# Side-chain edits in a minibinder against a DUF4258 protein

The target was a DUF4258 domain-containing protein from Coriobacteriia, possibly just one domain of the full protein.

Target sequence: MDQRTLFLRQVKLFVEKHGFILVPREQNISFMAEHGMTVDDLRRVILSLEPRDMFDGPEPDRDPRRAEKWTVAEFSPEYEEETLYLKLSVRTDVERCKCLSVKLYVDRRGTRE

The site took in a helix, the loops on either side of it, and a neighbouring surface of strands and loops. The binder, 74 residues long, faced it with its second and third helices and a C-terminal loop.

Starting binder sequence: QKLTRDDVLSFVDYAIEQAKGAPHYVKFFRLLRERVEKAKPSNYRRFLGFAEFALNQFLNGLFDEKEGYPDDDQ

The predicted pose of the binder on its target:
């Protein structure tokens, strides 16, 4: 089982058991409000992620305050004819998943993985 | 199922009071409040759900503000 599949298995188990944590930042609420996305919609998007949607990670969080405990990955799934950007993290010892970011994906490199 | 703007605003104001001492949550709820003030009735249930989700998260200590916020996603 590769890294991406293992990470997503953890995400889905934690979200199914405890739900996800939405980081309370303006970016996240603004996106969801503008696109009519409910918390339940976002949960369904997360539970439907596939390994091929992951374009970066999994790797320790880049912030030293979080790096020891939190592993991060970034995803570009399809949602309602658009490509989303999702940044998720997990902390295995407490079985939690955070949604750090939700917004539209912007390909700034000319290609997407 | 006659959810009004005032019902949602009242809940958001309750959430702000509960979140006193957590400046990031207070800011989040105040932004939500601004959106509710301008919202169409079809969005009231969605905004109430947001407020309920965030308040439950705060009350259960699920996000530790001392760990900070993520960097920009650029």
């Amino acid at each position: 089982m590769d890294q991406r599949t293992l990470f997503l298995r953890q995400v889905k188990l934690f979200v199914e058991k405890h739900g996800f944590i939405l980081v309370p930042r303006e970016q996240n609420i603004s996106f969801m409000a503008e696109h009519g996305m409910t918390v339940d919609d976002l949960r369904r998007v997360i539970l439907s992620l596939e390994p091929r949607d992951m374009f970066d990670g999994p790797e320790p969080d880049r912030d030293p305050r979080r790096a020891e405990k939190w592993t991060v990955a970034e995803f570009s799934p399809e949602y309602e004819e658009e490509t989303l950007y999702l940044k998720l993290s997990v902390r295995t010892d407490v079985e939690r998943c955070k949604c750090l970011s939700v917004k539209l994906y912007v390909d700034r490199r000319g290609t997407r993985e | 199922q006659k959810l009004t703007r005032d019902d949602v605003l009242s809940f958001v104001d309750y959430a702000i009071e509960q979140a006193k001492g957590a400046p990031h949550y207070v800011k989040f709820f105040r932004l939500l409040r601004e959106r509710v003030e301008k919202a169409k009735p079809s969005n009231y249930r969605r905004f109430l759900g947001f407020a309920e989700f965030a308040l439950n998260q705060f009350l259960n200590g699920l996000f530790d503000e001392k760990e900070g916020y993520p960097d920009d996603d650029q």

All structures and outcomes here were computed, and none was tested by experiment. Each mutant carried one edit and was compared with the working design, the best binder up to that point.

## 1. D71Y

In the modelled complex, D71Y was an affinity-neutral change. The binder's D71, in the C-terminal loop, only grazed target R25, and the tyrosine did no more. Exchanging a charge for a ring probably mattered little because neither was properly engaged. The starting binder remained the working design.

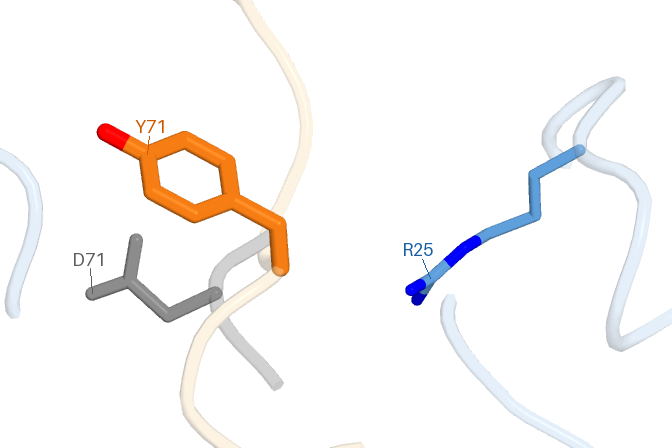
Close-up of D71Y, with the old side chain in gray, the new one in orange and target R25 in blue. The close-ups each come from a single predicted structure, whose polar contacts are dashed; only those that persist from model to model count as bonds in the text.

## 2. Q57Y

Set against the working design, Q57Y was far inferior in predicted binding. Q57, on binder helix 3, had rested against target I21 and hydrogen-bonded to the backbone of L22. The mutant could not be placed reliably, so there were no new contacts to read. A backbone partner imposes strict geometry, and a bulky tyrosine probably could not stand in for the slim amide. Glutamine stayed.

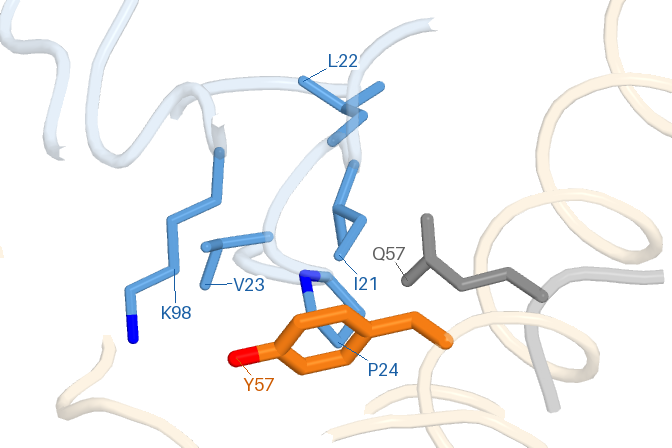
Close-up of Q57Y with target I21, L22, V23, P24 and K98.

## 3. L31V

In the L31V mutant, the computed interaction with the target was strengthened. Leucine at this helix 2 position had touched target E26, whereas valine touched both E26 and I29. Elsewhere, binder R35 picked up target E34, and binder Q74 picked up target Y85. The shorter hydrophobic side chain may have let helix 2 settle more snugly against the target helix. L31V was carried forward.

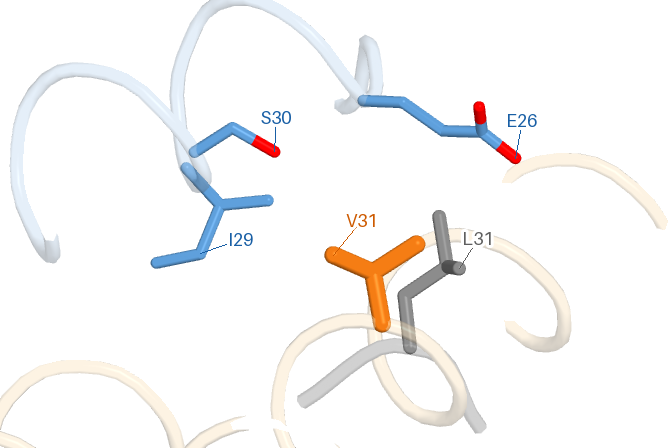
Close-up of L31V with target E26, I29 and S30.

## 4. F47D

With F47D introduced, predicted affinity held steady. F47, on binder helix 3, had leaned on target A33, while the aspartate found no lasting partner. An alanine offers a ring little surface to cover, so this contact was presumably worth little. The edit was not kept.

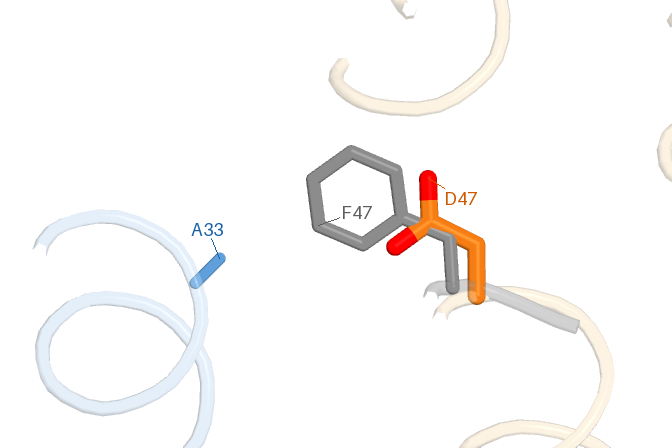
Close-up of F47D with target A33.

## 5. Q74D

Modelled binding was preserved under Q74D. The binder's last residue had lain against target Y85, and aspartate kept that contact while adding a salt bridge to target K103. Binder K27 also paired with target E26, but binder Y69 lost its hydrogen bond to the backbone of target P24. These changes may have cancelled, or the charge pairs may have gained little over contact with water. The working design kept Q74.

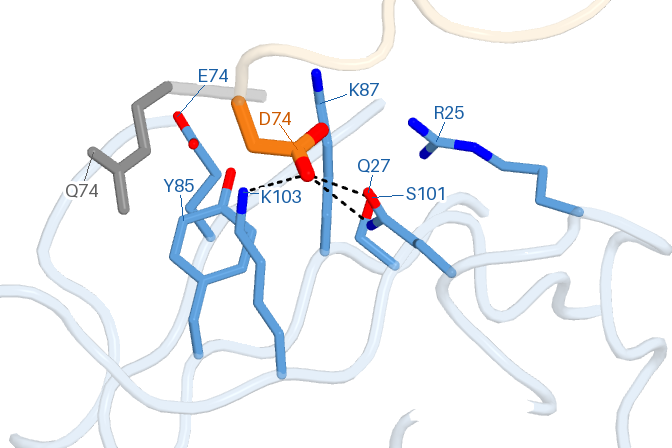
Close-up of Q74D with target residues including Y85, K87 and K103.

## 6. P70Q

P70Q was predicted to be an affinity-reducing change. The proline, in the binder's C-terminal loop, had nestled against target V23, R25 and L100. Glutamine gave up that packing, and the binder backbone at positions 70 and 71 hydrogen-bonded to R25 instead. Proline supplies a compact nonpolar surface and restricts the backbone, and the new bonds apparently did not make up for losing those properties. Proline was retained.

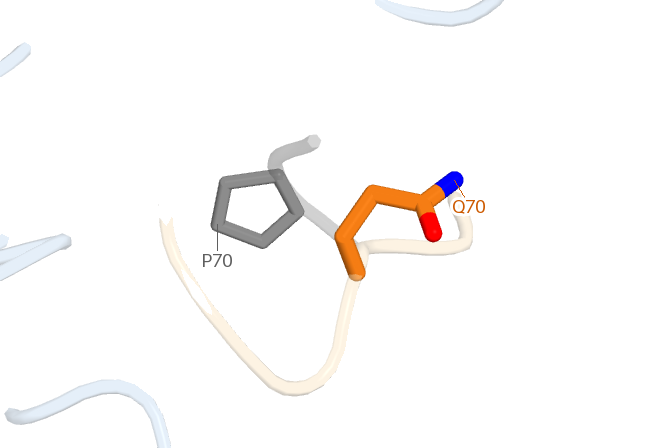
Close-up of P70Q, with the old binder laid onto the new pose and no target residue near enough to draw.

## 7. F28R

Compared with the working design, F28R was far inferior in computed binding. F28, on binder helix 2, had covered target P24, R25 and I29, where the loop runs into the helix. The mutant had no trustworthy docking arrangement. The likely trouble was that a flat hydrophobic ring gave way to a positive charge, on a largely nonpolar patch and beside a target arginine. The edit was dropped.

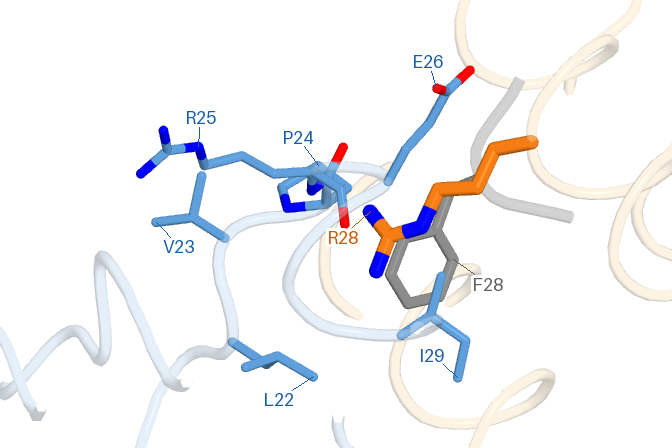
Close-up of F28R, with the mutant laid onto the earlier design's pose beside target residues including P24, R25 and I29.

## 8. F53L

In the F53L mutant, the modelled interaction was weakened. The ring, on binder helix 3, had contacted target F20 and V39. Leucine kept V39 and touched target L22 but no longer reached F20, and binder R35 lost its packing against target E34. Hydrophobicity alone seemed insufficient here, with the reach or aromatic character of phenylalanine probably adding something. F53 stayed.

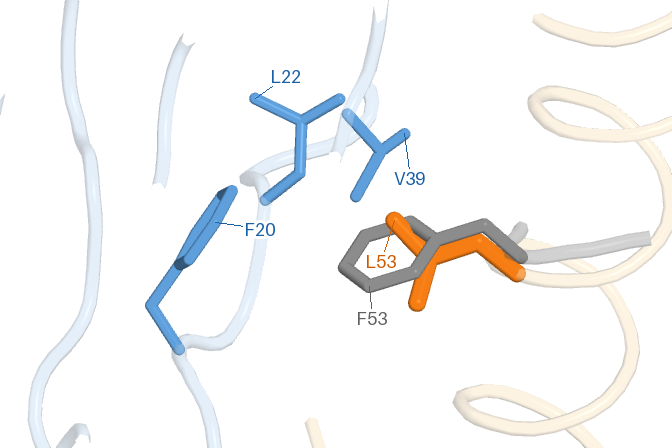
Close-up of F53L with target F20, L22 and V39.

## 9. E67D

With E67D introduced, predicted affinity fell. E67, in the binder's loop, had lain along target R66 and hydrogen-bonded to target W70. Aspartate lost both interactions, leaving only the existing bond from its backbone to R66. Since the charge was unchanged, the natural inference was that the side chain had become a methylene too short. Glutamate was retained.

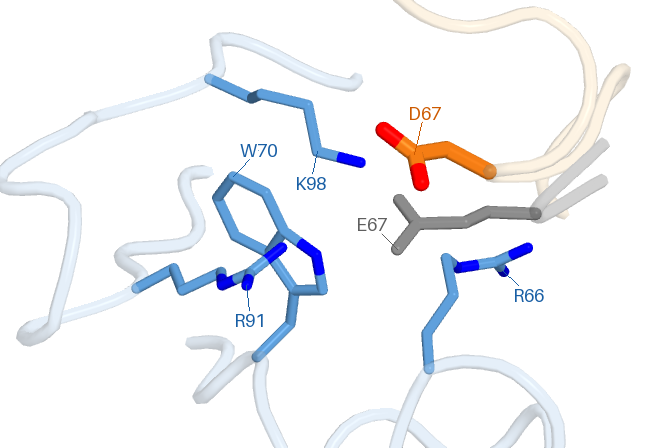
Close-up of E67D with target R66, W70, R91 and K98.

## 10. K27S

Computed binding was preserved under K27S. The lysine, on binder helix 2, had rested against target E26, and serine hydrogen-bonded to the same residue. Binder Q74 meanwhile slipped off target Y85. One modest contact with E26 seemed about as useful as another, and the working design was unchanged.

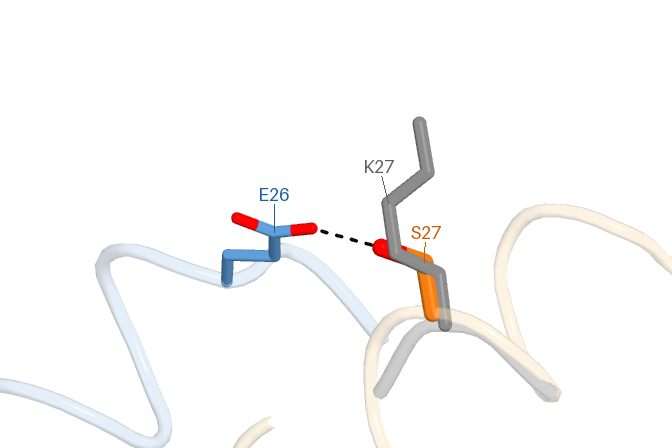
Close-up of K27S with target E26.

## 11. V31N

In the modelled complex, V31N was an affinity-reducing change. Asparagine added a hydrogen bond to target E26 but lost valine's contact with target I29. The binder's neighbouring L32 also came away from I29, R35 stopped packing against target E34, and Y69 lost its bond to the target P24 backbone. Together with L31V, this suggested that position 31 was best used for nonpolar packing against I29. Valine stayed.

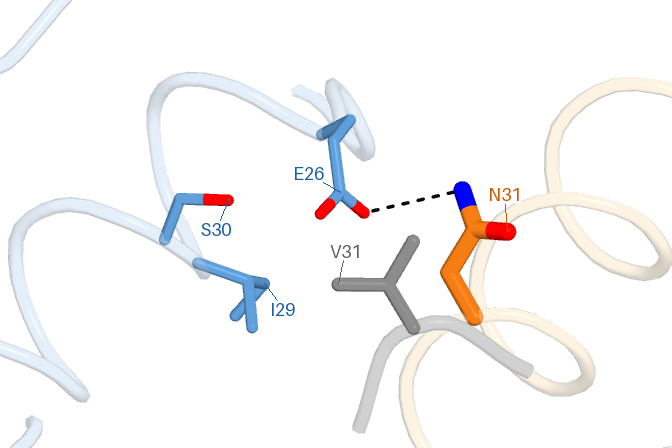
Close-up of V31N with target E26, I29 and S30.

## 12. Q74M

Set against the working design, Q74M was superior in predicted binding. The terminal glutamine had touched target Y85, yet methionine held no consistent contact in this mutant. Binder Y69 also lost its hydrogen bond to the target P24 backbone and its packing against target R25. The contacts did not explain the gain. Q74M was carried forward alongside L31V.

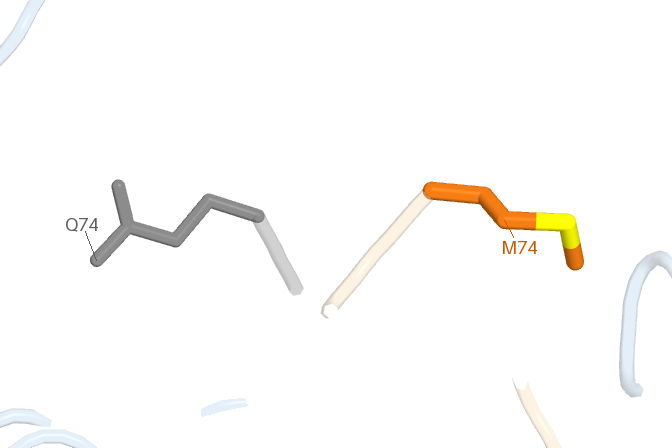
Close-up of Q74M, with the old binder laid onto the new pose and no target residue close enough to show.

## 13. L62V

In the L62V mutant, the computed interaction was greatly weakened. Both side chains, in the loop after binder helix 3, touched target I21. The losses lay elsewhere: binder F28 and P70 came off target R25, and binder R46 lost its hydrogen bond to the backbone of target M32. Valine is shorter and branches next to the backbone, so keeping hold of I21 may have shifted the loop and the binder's seating. Leucine was retained.

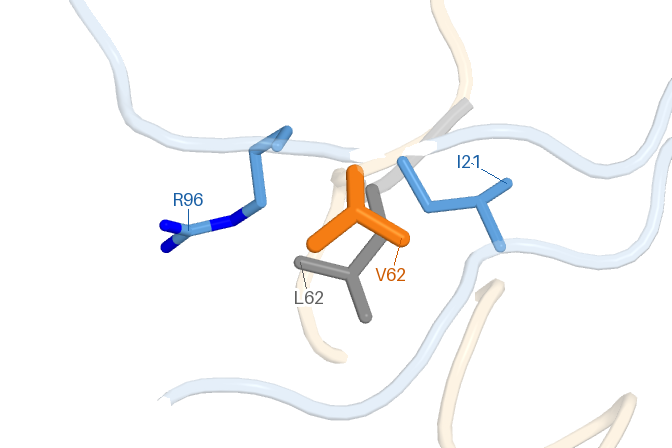
Close-up of L62V with target I21 and R96.

## 14. R35Y

With R35Y introduced, predicted affinity rose. The arginine, on binder helix 2, had contacted target S30 through a hydrogen bond and E34 through a salt bridge. Tyrosine hydrogen-bonded to both and lay across S30, A33 and E34, while binder Y69 regained target R25. A rigid ring with a polar tip probably suited this helical face better than a flexible charged chain. R35Y joined the working design.

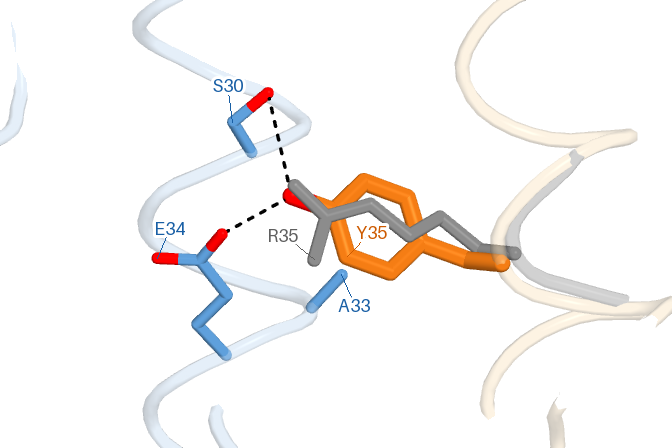
Close-up of R35Y with target S30, A33 and E34.

## 15. Y69D

Modelled binding was preserved under Y69D. The tyrosine, in the binder's loop, had covered target V23, P24 and R25, whereas aspartate made only a hydrogen bond from its backbone to target R66. The contacts did not show why so much packing was dispensable, although the ring's interactions had come and gone in earlier mutants, hinting that it was loosely held. The edit was not kept.

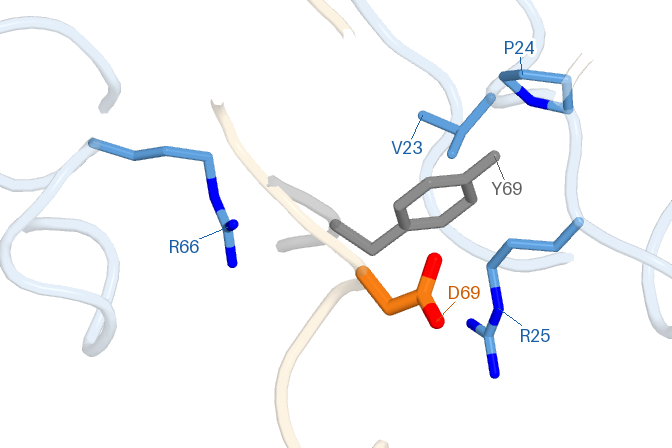
Close-up of Y69D with target V23, P24, R25 and R66.

## 16. F50Y

F50Y was predicted to be an affinity-enhancing change. F50, on binder helix 3, had sat among target I29, M32, M37, T38 and V39. Tyrosine kept most of that packing, exchanged V39 for A33, and hydrogen-bonded to the backbone of M32 and M37. Binder D73 also gained a salt bridge to target K87. Backbone groups are often left available where a helix ends, and the hydroxyl apparently satisfied them without sacrificing the ring's fit. F50Y was carried forward.

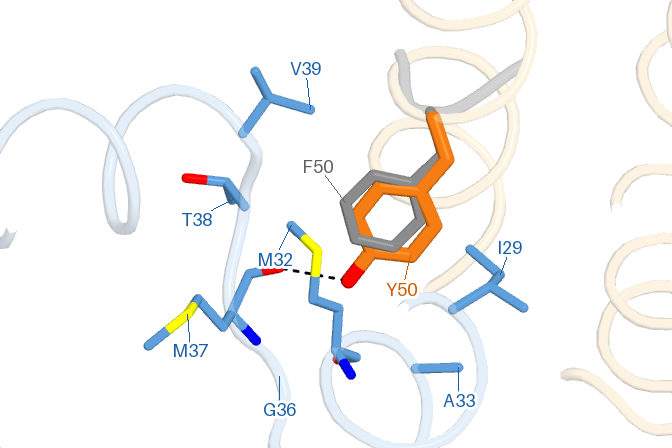
Close-up of F50Y with target residues including I29, M32, A33 and M37.

## 17. L62R

Compared with the working design, L62R was indistinguishable in predicted binding. Arginine kept leucine's contact with target I21 and reached target H18, hydrogen-bonding to its backbone, but brought a positive charge close to target R96. The new bond and the repulsion may have offset each other. Given the outcome with valine, this loop position seemed to need length, or freedom from branching near the backbone, more than strict hydrophobicity. L62 stayed.

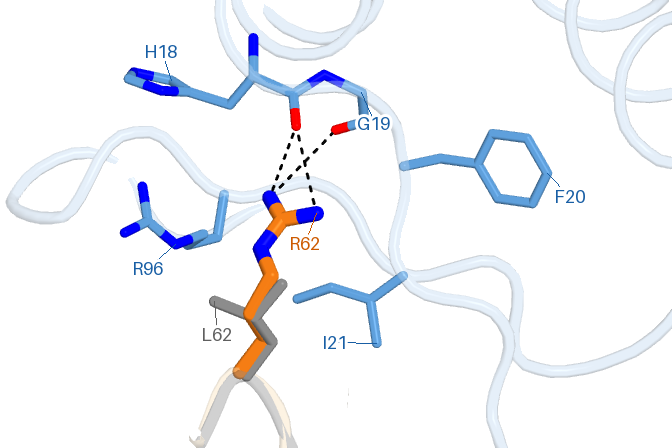
Close-up of L62R with target H18, G19, F20, I21 and R96.

## The final design

The best design overall combined L31V, R35Y, F50Y and Q74M. It was predicted to bind far better than the starting binder, with a well-defined interface. In this complex, binder M74 lay against target F55, Y85 and Y105, a possible reason for its benefit that had not been visible when the edit was made.

Final binder sequence: QKLTRDDVLSFVDYAIEQAKGAPHYVKFFRVLREYVEKAKPSNYRRFLGYAEFALNQFLNGLFDEKEGYPDDDM

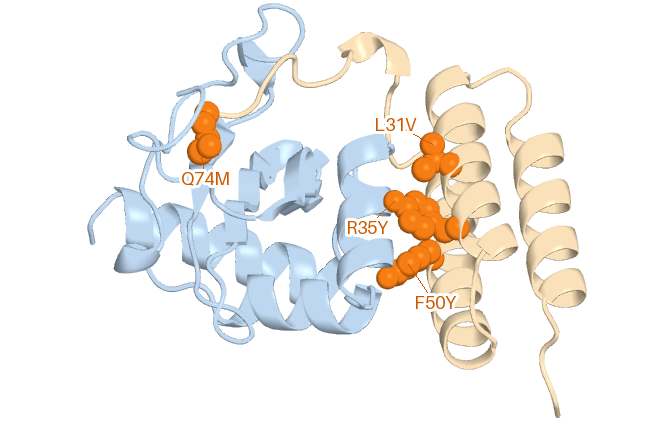
The whole final complex, with the target in pale blue, the binder in pale orange and the side chains that differ from the start as orange spheres.

## What this target wants from a binder

The predictions favored a nonpolar core over the target's F20 to V39 stretch, with phenylalanine at binder positions 28 and 53 and a compact valine at 31 against target I29. Where a ring could also reach polar groups, they favored tyrosine: at 35 for target S30 and E34, and at 50 for the backbone of target M32 and M37. Glutamine at 57 suited the backbone of target L22.

In the binder's loop, they favored leucine at 62, with arginine tolerated, along with glutamate at 67 to reach target W70, proline at 70, and methionine at 74 for less certain reasons. Binder R46 and D73 made polar contacts but were never varied. Positions 27, 47, 69 and 71 each tolerated the one replacement tried.

The edits to avoid most, by these predictions, were arginine at 28, tyrosine at 57 and valine at 62. Shortening the side chain at 53 or 67 was also disfavored, as was trading nonpolar packing for hydrogen bonds at 31 or 70. New hydrogen bonds accompanied better predicted binding where the packing around them was kept.